Designing a minibinder against a Eubacteriales minor capsid protein

The target is a minor capsid protein from Eubacteriales, or possibly one domain of it: MSTRIKVDMKPVDTILTRLGVDKNGQVQMQVTRIISNRITKYMPFRTGALSTKLKRIKSPTEIEVAAPYARYQYYGKVMVNSETGKGPAFIPGVGYRYRKGTVLKATERDLNYDLTKHPKAGPFWDRRMMASEAAQIAQDVQDYIKRRGK

The starting binder has 91 residues: DKIKIRFSRMFIIYLILAGKMKNSGKKKKMKKRFASFNFEEEDDDTITKEKEIIVLEFMLEYLIEEDSKKEKEEDKEEKKSIREKLKELKK

Here is the predicted structure of the unmutated complex.
Amino acid sequence: MSTRIKVDMKPVDTILTRLGVDKNGQVQMQVTRIISNRITKYMPFRTGALSTKLKRIKSPTEIEVAAPYARYQYYGKVMVNSETGKGPAFIPGVGYRYRKGTVLKATERDLNYDLTKHPKAGPFWDRRMMASEAAQIAQDVQDYIKRRGK
Amino acid sequence: DKIKIRFSRMFIIYLILAGKMKNSGKKKKMKKRFASFNFEEEDDDTITKEKEIIVLEFMLEYLIEEDSKKEKEEDKEEKKSIREKLKELKK
Repeated sequence: MSTRIKVDMKPVDTILTRLGVDKNGQVQMQVTRIISNRITKYMPFRTGALSTKLKRIKSPTEIEVAAPYARYQYYGKVMVNSETGKGPAFIPGVGYRYRKGTVLKATERDLNYDLTKHPKAGPFWDRRMMASEAAQIAQDVQDYIKRRGK
Repeated sequence: DKIKIRFSRMFIIYLILAGKMKNSGKKKKMKKRFASFNFEEEDDDTITKEKEIIVLEFMLEYLIEEDSKKEKEEDKEEKKSIREKLKELKK
């Protein structure tokens, strides 16, 4: 006897319902909030803008960091003045800065992160956060689901 | 320029399952695999067969664990469907 099964089951939706995930996306949004909050300490803190002001939740499934050269910060590459090849100038009380309007280019050198405020700052901040904190995130999500309906 | 960190539905399920799983060995195994989810390269429209297999295998393990609580009627169809999907993905 040969049985062919053509059932196009969507077990994902059934499992989500049994796990307490509503159709309104509230658990999904909370997961994104927890992840966004936990990523912050793995990101560079120069002025705080990259990790707080320029990082935003764009949808229940997406966090976006929209900043000049954000990709180079993520991959950990040193940036230099594209015309001179020189790094930023040090300004007392301010730190290292480029002149307004300077166009930067990536080098092949690894970026050296300032660890004063964010000791865990570095490249690949989402991946490093997840590798270290997945268990805590899973627990945070369970605590949220428990508070909502039970 | 922009960096986008995206979460598939399968990742969300995986995360929730890791928190619900009662067997400490399986729970620990699931949590170790979180690093295999690459947020930047993942979105709702693209999920690898390898990641879908991982999530479906843990869904099956979750349902088997729940059957030890004698709620076998509603789980029977779900387990059958998951097993069939896994066979398709592994070919």

The site combines an exposed strand with a largely hydrophobic helical face. The binder's first strand and the loop after it pair with target residues T61 to A67 through backbone hydrogen bonds. Its first helix lies across target L16, L19, V31, I35, I137 and V141, while its later helices reach target I15 and R18.

All structures and binding outcomes here are computed rather than measured. Each round makes substitutions in the parent sequence, meaning the best design so far.

Round 1 makes I16W and K20T in the first helix. Binder I16 sits against target L19, V141 and I145, and binder K20 against target L19 and Q142. Predicted binding is weaker, and the parent stays. The model cannot place this variant reliably, so there are no new contacts to read, though tryptophan may be too bulky for the space isoleucine fills.

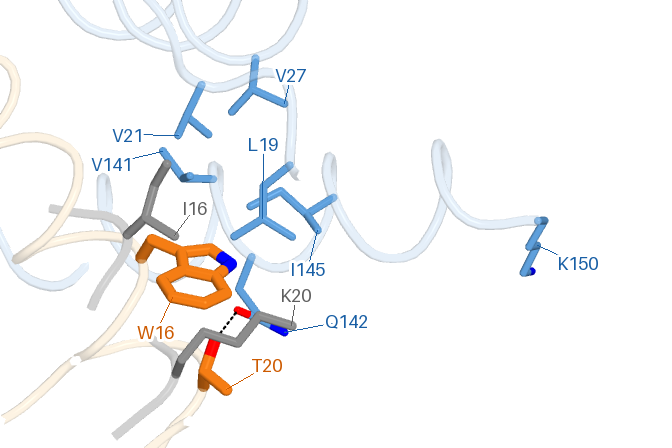
I16W and K20T near target L19, V141, Q142 and I145, with old side chains gray, new ones orange and target residues blue. Only one of the repeated predictions is pictured each time, with dashes for its possible hydrogen bonds; the description keeps to bonds found in a majority of the models.

Round 2 pairs M10Y with E78K. The methionine touches target V12, and the glutamate lies on target T14 and I15 with a salt bridge to R18. Computed binding is about the same, and neither substitution is kept. The tyrosine only grazes target M9, while the lysine rests on target P11, T14 and I15, close to the like charge of R18. That suggests this salt bridge is dispensable.

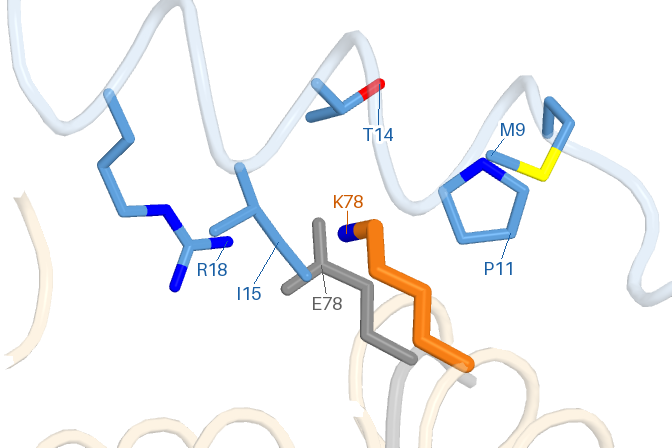
E78K beside target P11, T14, I15 and R18.

Round 3 tries L15Y, at a leucine touching target I137, and E78H, at the glutamate paired with target R18. The variant is inferior by the score and is dropped. Tyrosine reaches target V31, I35 and I137, histidine hydrogen-bonds to target T14, and binder F11 loses target M130. Since position 78 tolerated lysine, I suspect the polar hydroxyl among hydrophobic neighbors, though the two effects are not separated.

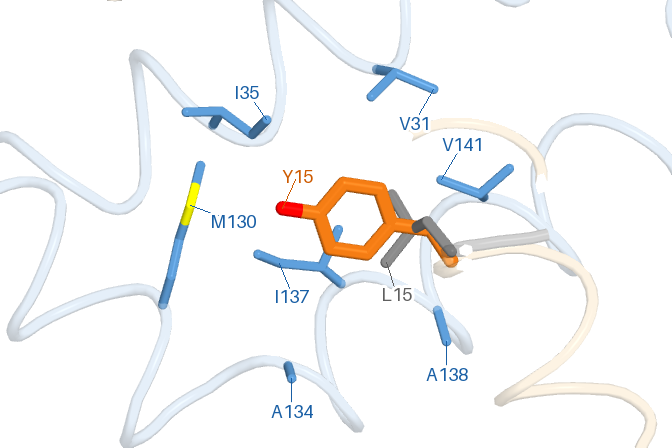
L15Y among target V31, I35, M130 and I137.

In round 4, L15Q and L17I replace leucines that contact target I137 and L19, respectively. Computed binding goes down sharply, so the parent stands. No dependable arrangement of the complex emerges. Putting a polar amide on a hydrophobic face is the likelier cost, although the branching of isoleucine could also disturb the helix.

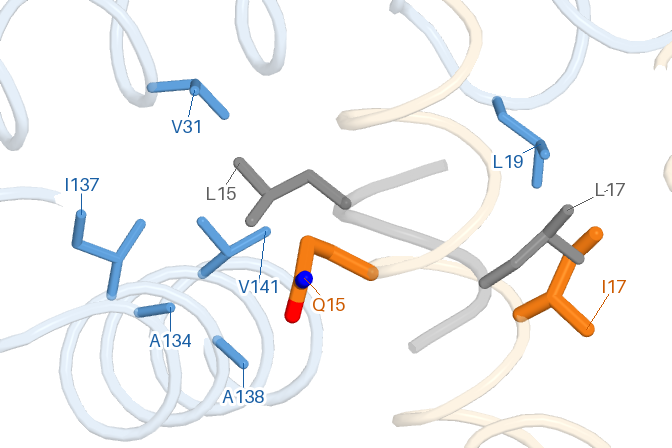
L15Q and L17I with target L19, V31, I137 and V141.

Round 5 introduces D1W and K20E. Binder D1 pairs with the backbone of target A67, touches Y69 and hydrogen-bonds to the backbone of A70 and R71; binder K20 lies on target L19 and Q142. The modelled interaction gets weaker, and both are discarded. Tryptophan keeps only the target Y69 contact. Glutamate hydrogen-bonds to target Q142 but leaves L19, and binder E78 loses its salt bridge. The missing hydrogen bonds at the strand's tip plausibly contribute.

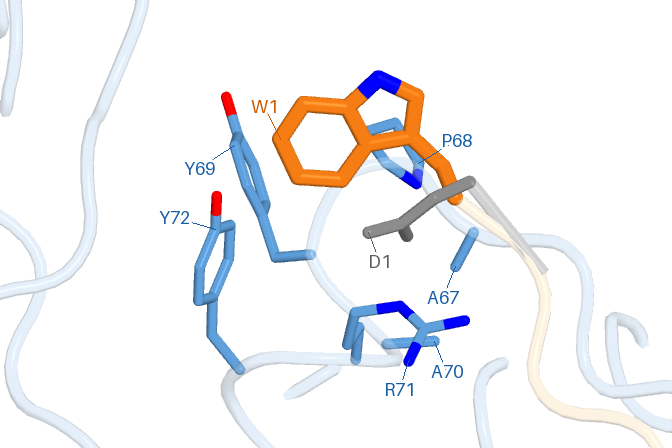
D1W beside target A67, Y69, A70 and R71.

Round 6 enlarges two small residues with G19L and A35Y. The glycine just brushes target A138 and Q142, and the alanine has no consistent partner. By the model, this variant is less likely to bind, and it is set aside. Leucine now meets target A138, Q139 and Q142, and tyrosine meets target M130 and A134, but binder L15 loses target I137. The added bulk may prop the first helix away from its seat.

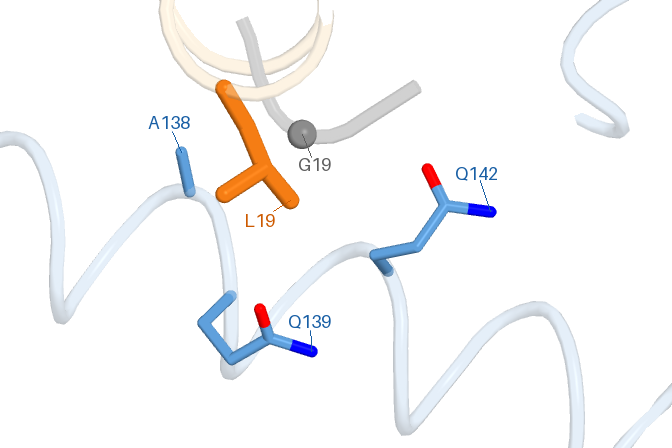
G19L facing target A138, Q139 and Q142.

Round 7 combines I13E, L15V and I16S, at residues that together cover target L16, L19, I137, V141 and I145. Predicted binding is far weaker, leaving the parent in place. The model finds no trustworthy placement. Presumably a charge, a shorter side chain and a small polar group together strip too much hydrophobic surface from the helix.

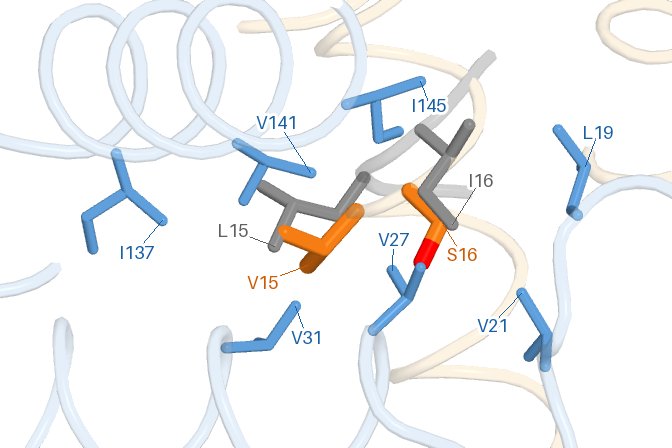
I16S and L15V near target L19, I137, V141 and I145.

Round 8 makes G19L, E78D and S81N. The glycine lies near target A138 and Q142, the glutamate bridges to target R18, and the serine touches target M9. Computed binding goes down, and nothing is kept. Leucine again meets target A138, Q139 and Q142, while the other two positions largely let go. Some contacts form near the target's N terminus, but binder I5 stops packing against target I63. G19L is shared with round 6, which casts suspicion on it without isolating it.

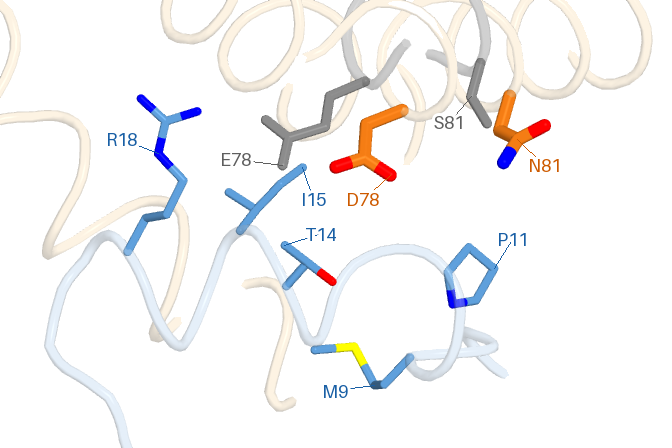
E78D and S81N near target M9, T14 and R18.

Round 9 brings I16L, in the cluster of target L19, V141 and I145, and F34W, at a ring resting on target A134. Predicted binding is essentially unchanged, and the parent is retained. Both new residues keep the old partners, although binder M59 loses target V12. Position 16 appears to accept another aliphatic side chain of the same size.

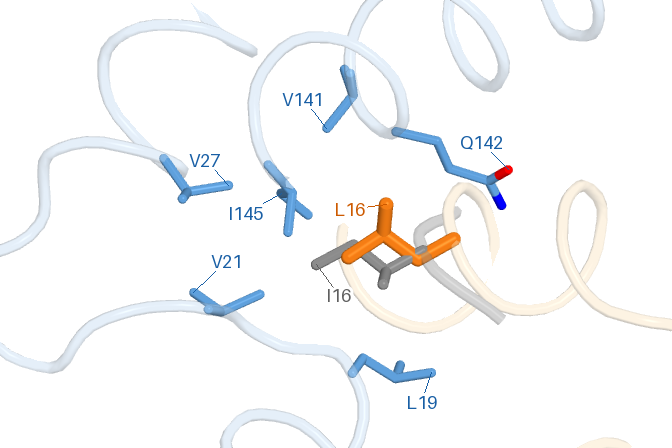
I16L among target L19, V141, Q142 and I145.

Round 10 makes I3V, F7V and M59F. Binder I3 touches target A70, R71 and Y74; binder F7 touches target T32, I35, T61 and I63; and binder M59 touches target V12 and I15. The result is superior by the score and becomes the parent sequence. Both valines preserve the backbone pairing, with V3 adding target W125 and V7 gaining a backbone hydrogen bond to target Q28. The new phenylalanine lies on target I15 and R18, and binder R9 and I13 pick up target L16 and I15, respectively. Smaller side chains along the strand may let the helix settle, but any of the three could be responsible.

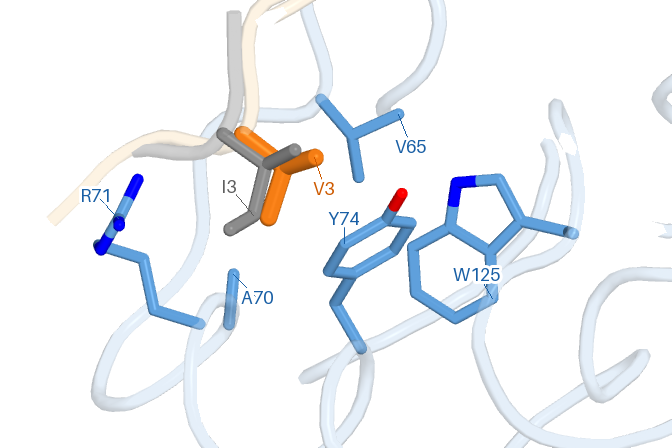
I3V with target V65, A70, R71, Y74 and W125.

Round 11 tries L15F and G19Y. In the new parent the leucine contacts target V31, I137, A138 and V141, and the glycine skims target A138 and Q142. The modelled interaction gets weaker, so the pair is dropped. Phenylalanine trades target V31 and V141 for M130 and A134, and tyrosine hardly reaches target A138. Once more a large residue at position 19 accompanies a decline, perhaps for lack of room.

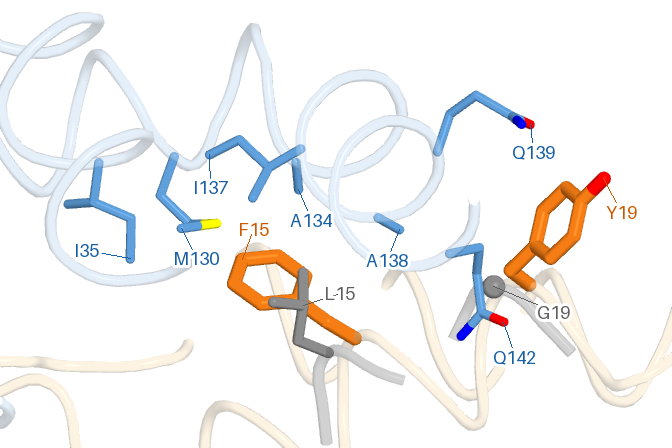
L15F and G19Y near target M130, A134, I137 and A138.

Round 12 combines V3I, at the valine on target A70, R71, Y74 and W125, with E50K, at a residue with no stable target contact. The variant is about level by the score and is not adopted. Isoleucine loses target W125 but keeps the rest, and lysine finds no partner. Valine at position 3 is therefore unlikely to explain the round 10 gain alone.

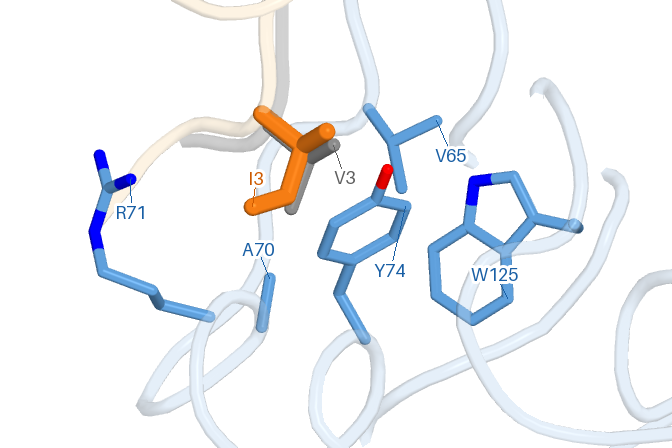
V3I beside target V65, Y74 and W125.

Round 13 pairs L15F with F34A. The leucine lies on target V31, I137, A138 and V141, and the old phenylalanine on target M130 and A134. Computed binding hardly moves, and the parent stays. The ring at position 15 again reaches target M130 and A134, which the alanine mostly vacates, and binder F59 gains target L19. Either G19Y was the main liability in round 11, or removing one ring makes room for the other.

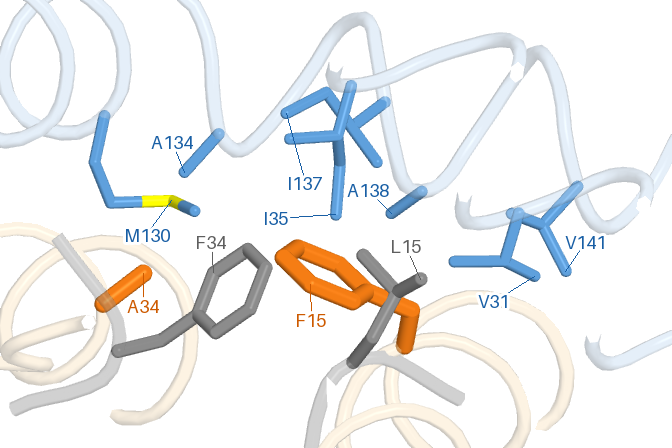
L15F and F34A with target M130, A134, I137 and A138.

Round 14 makes L17Y, D44E and Y62R. Binder L17 and Y62 both contact target L19, while binder D44 grazes target M9 and T61. Predicted binding is weaker, and the variant is discarded. Arginine still reaches target L19, but the new tyrosine and glutamate have no lasting contacts. Binder I16 and K20 also lose target L19. Uncovering that leucine probably outweighs the contacts gained at target V12 and V21.

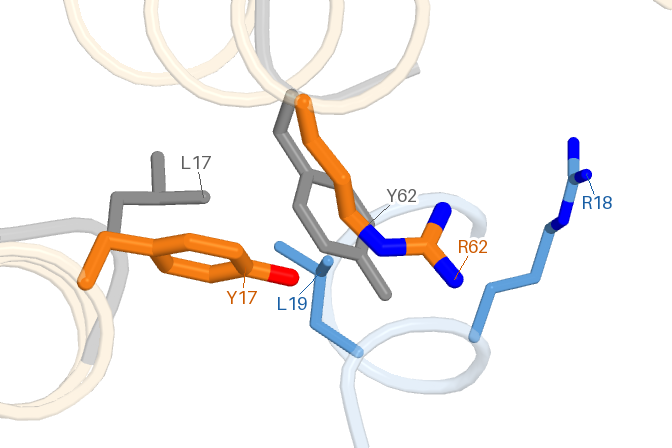
Y62R and L17Y beside target R18 and L19.

Round 15 changes three loop residues with F39L, I47V and T48S. The phenylalanine rests on target D126 and M130, the isoleucine on target V7, and the threonine has no regular partner. By the model, this design is more likely to bind, and all three are carried forward. Leucine keeps both contacts and adds target I35, while binder E40 gains a backbone hydrogen bond to target D126. Neither the valine nor the serine engages the target. A better seated loop around position 39 is a plausible reason, though F39L is not tested alone.

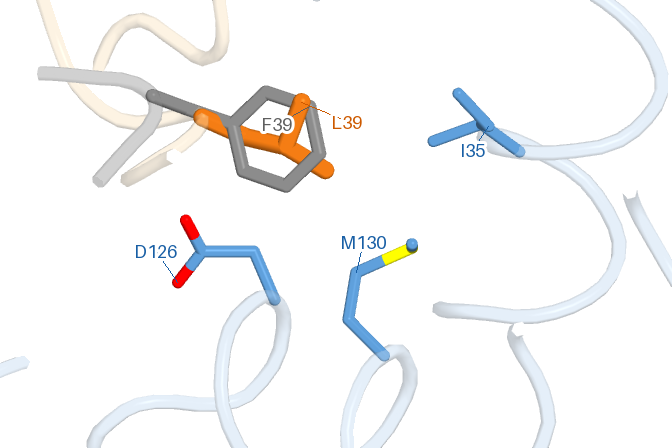
F39L with target I35, D126 and M130.

Round 16 makes R6H and K20R. In this parent, binder R6 only brushes target T61, and binder K20 touches target L19. Computed binding goes up, and the variant becomes the parent sequence. Histidine lies against target E62, and the new arginine contacts target L19 and Q142, hydrogen-bonding to Q142 and to the L19 backbone. Binder F59 gains target L19, while binder L39 loses target I35. Arginine's several hydrogen-bond donors may help by linking two target helices, although histidine could share the credit.

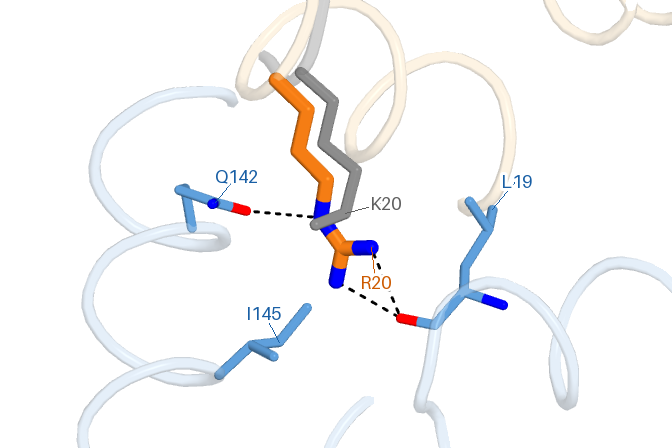
K20R near target L19, Q142 and I145.

The best design is the one from round 16, carrying I3V, R6H, F7V, K20R, F39L, I47V, T48S and M59F. Its predicted binding is far stronger than that of the start, and its interface is modelled with confidence.

Its sequence is: DKVKIHVSRMFIIYLILAGRMKNSGKKKKMKKRFASFNLEEEDDDTVSKEKEIIVLEFFLEYLIEEDSKKEKEEDKEEKKSIREKLKELKK

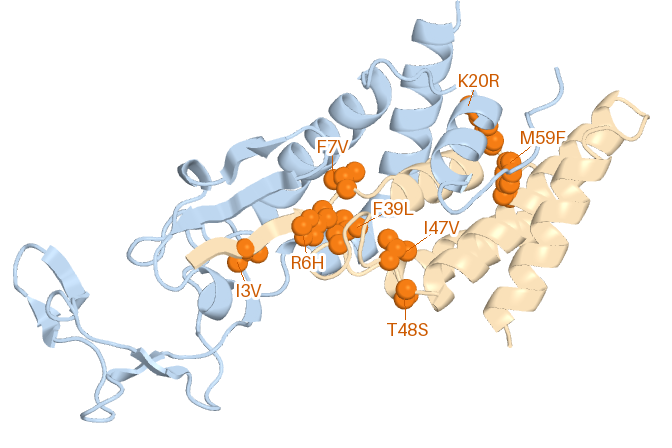
The whole final complex, with the target pale blue, the binder pale orange and side chains that differ from the start as orange spheres.

The predictions favor a binder that pairs a strand with target T61 to A67 and lays a hydrophobic helix beside it. Along the binder strand, that means a hydrogen-bonding aspartate at position 1 and compact, branched hydrophobic residues at 3, 5 and 7. On the binder helix, they favor aliphatic side chains at 13, 15, 16 and 17, glycine at 19, and arginine at 20 reaching target L19 and Q142. The best design also covers target L19 with aromatic residues at binder positions 59 and 62, and has leucine at loop position 39. The salt bridge from binder position 78 seems to matter less.

Because substitutions came in groups, these preferences are inferences. The predictions argue most strongly against polar or charged residues on the helix's hydrophobic face. They also discourage bulk at binder position 19, tryptophan at 1 or 16, and changes that uncover target L19.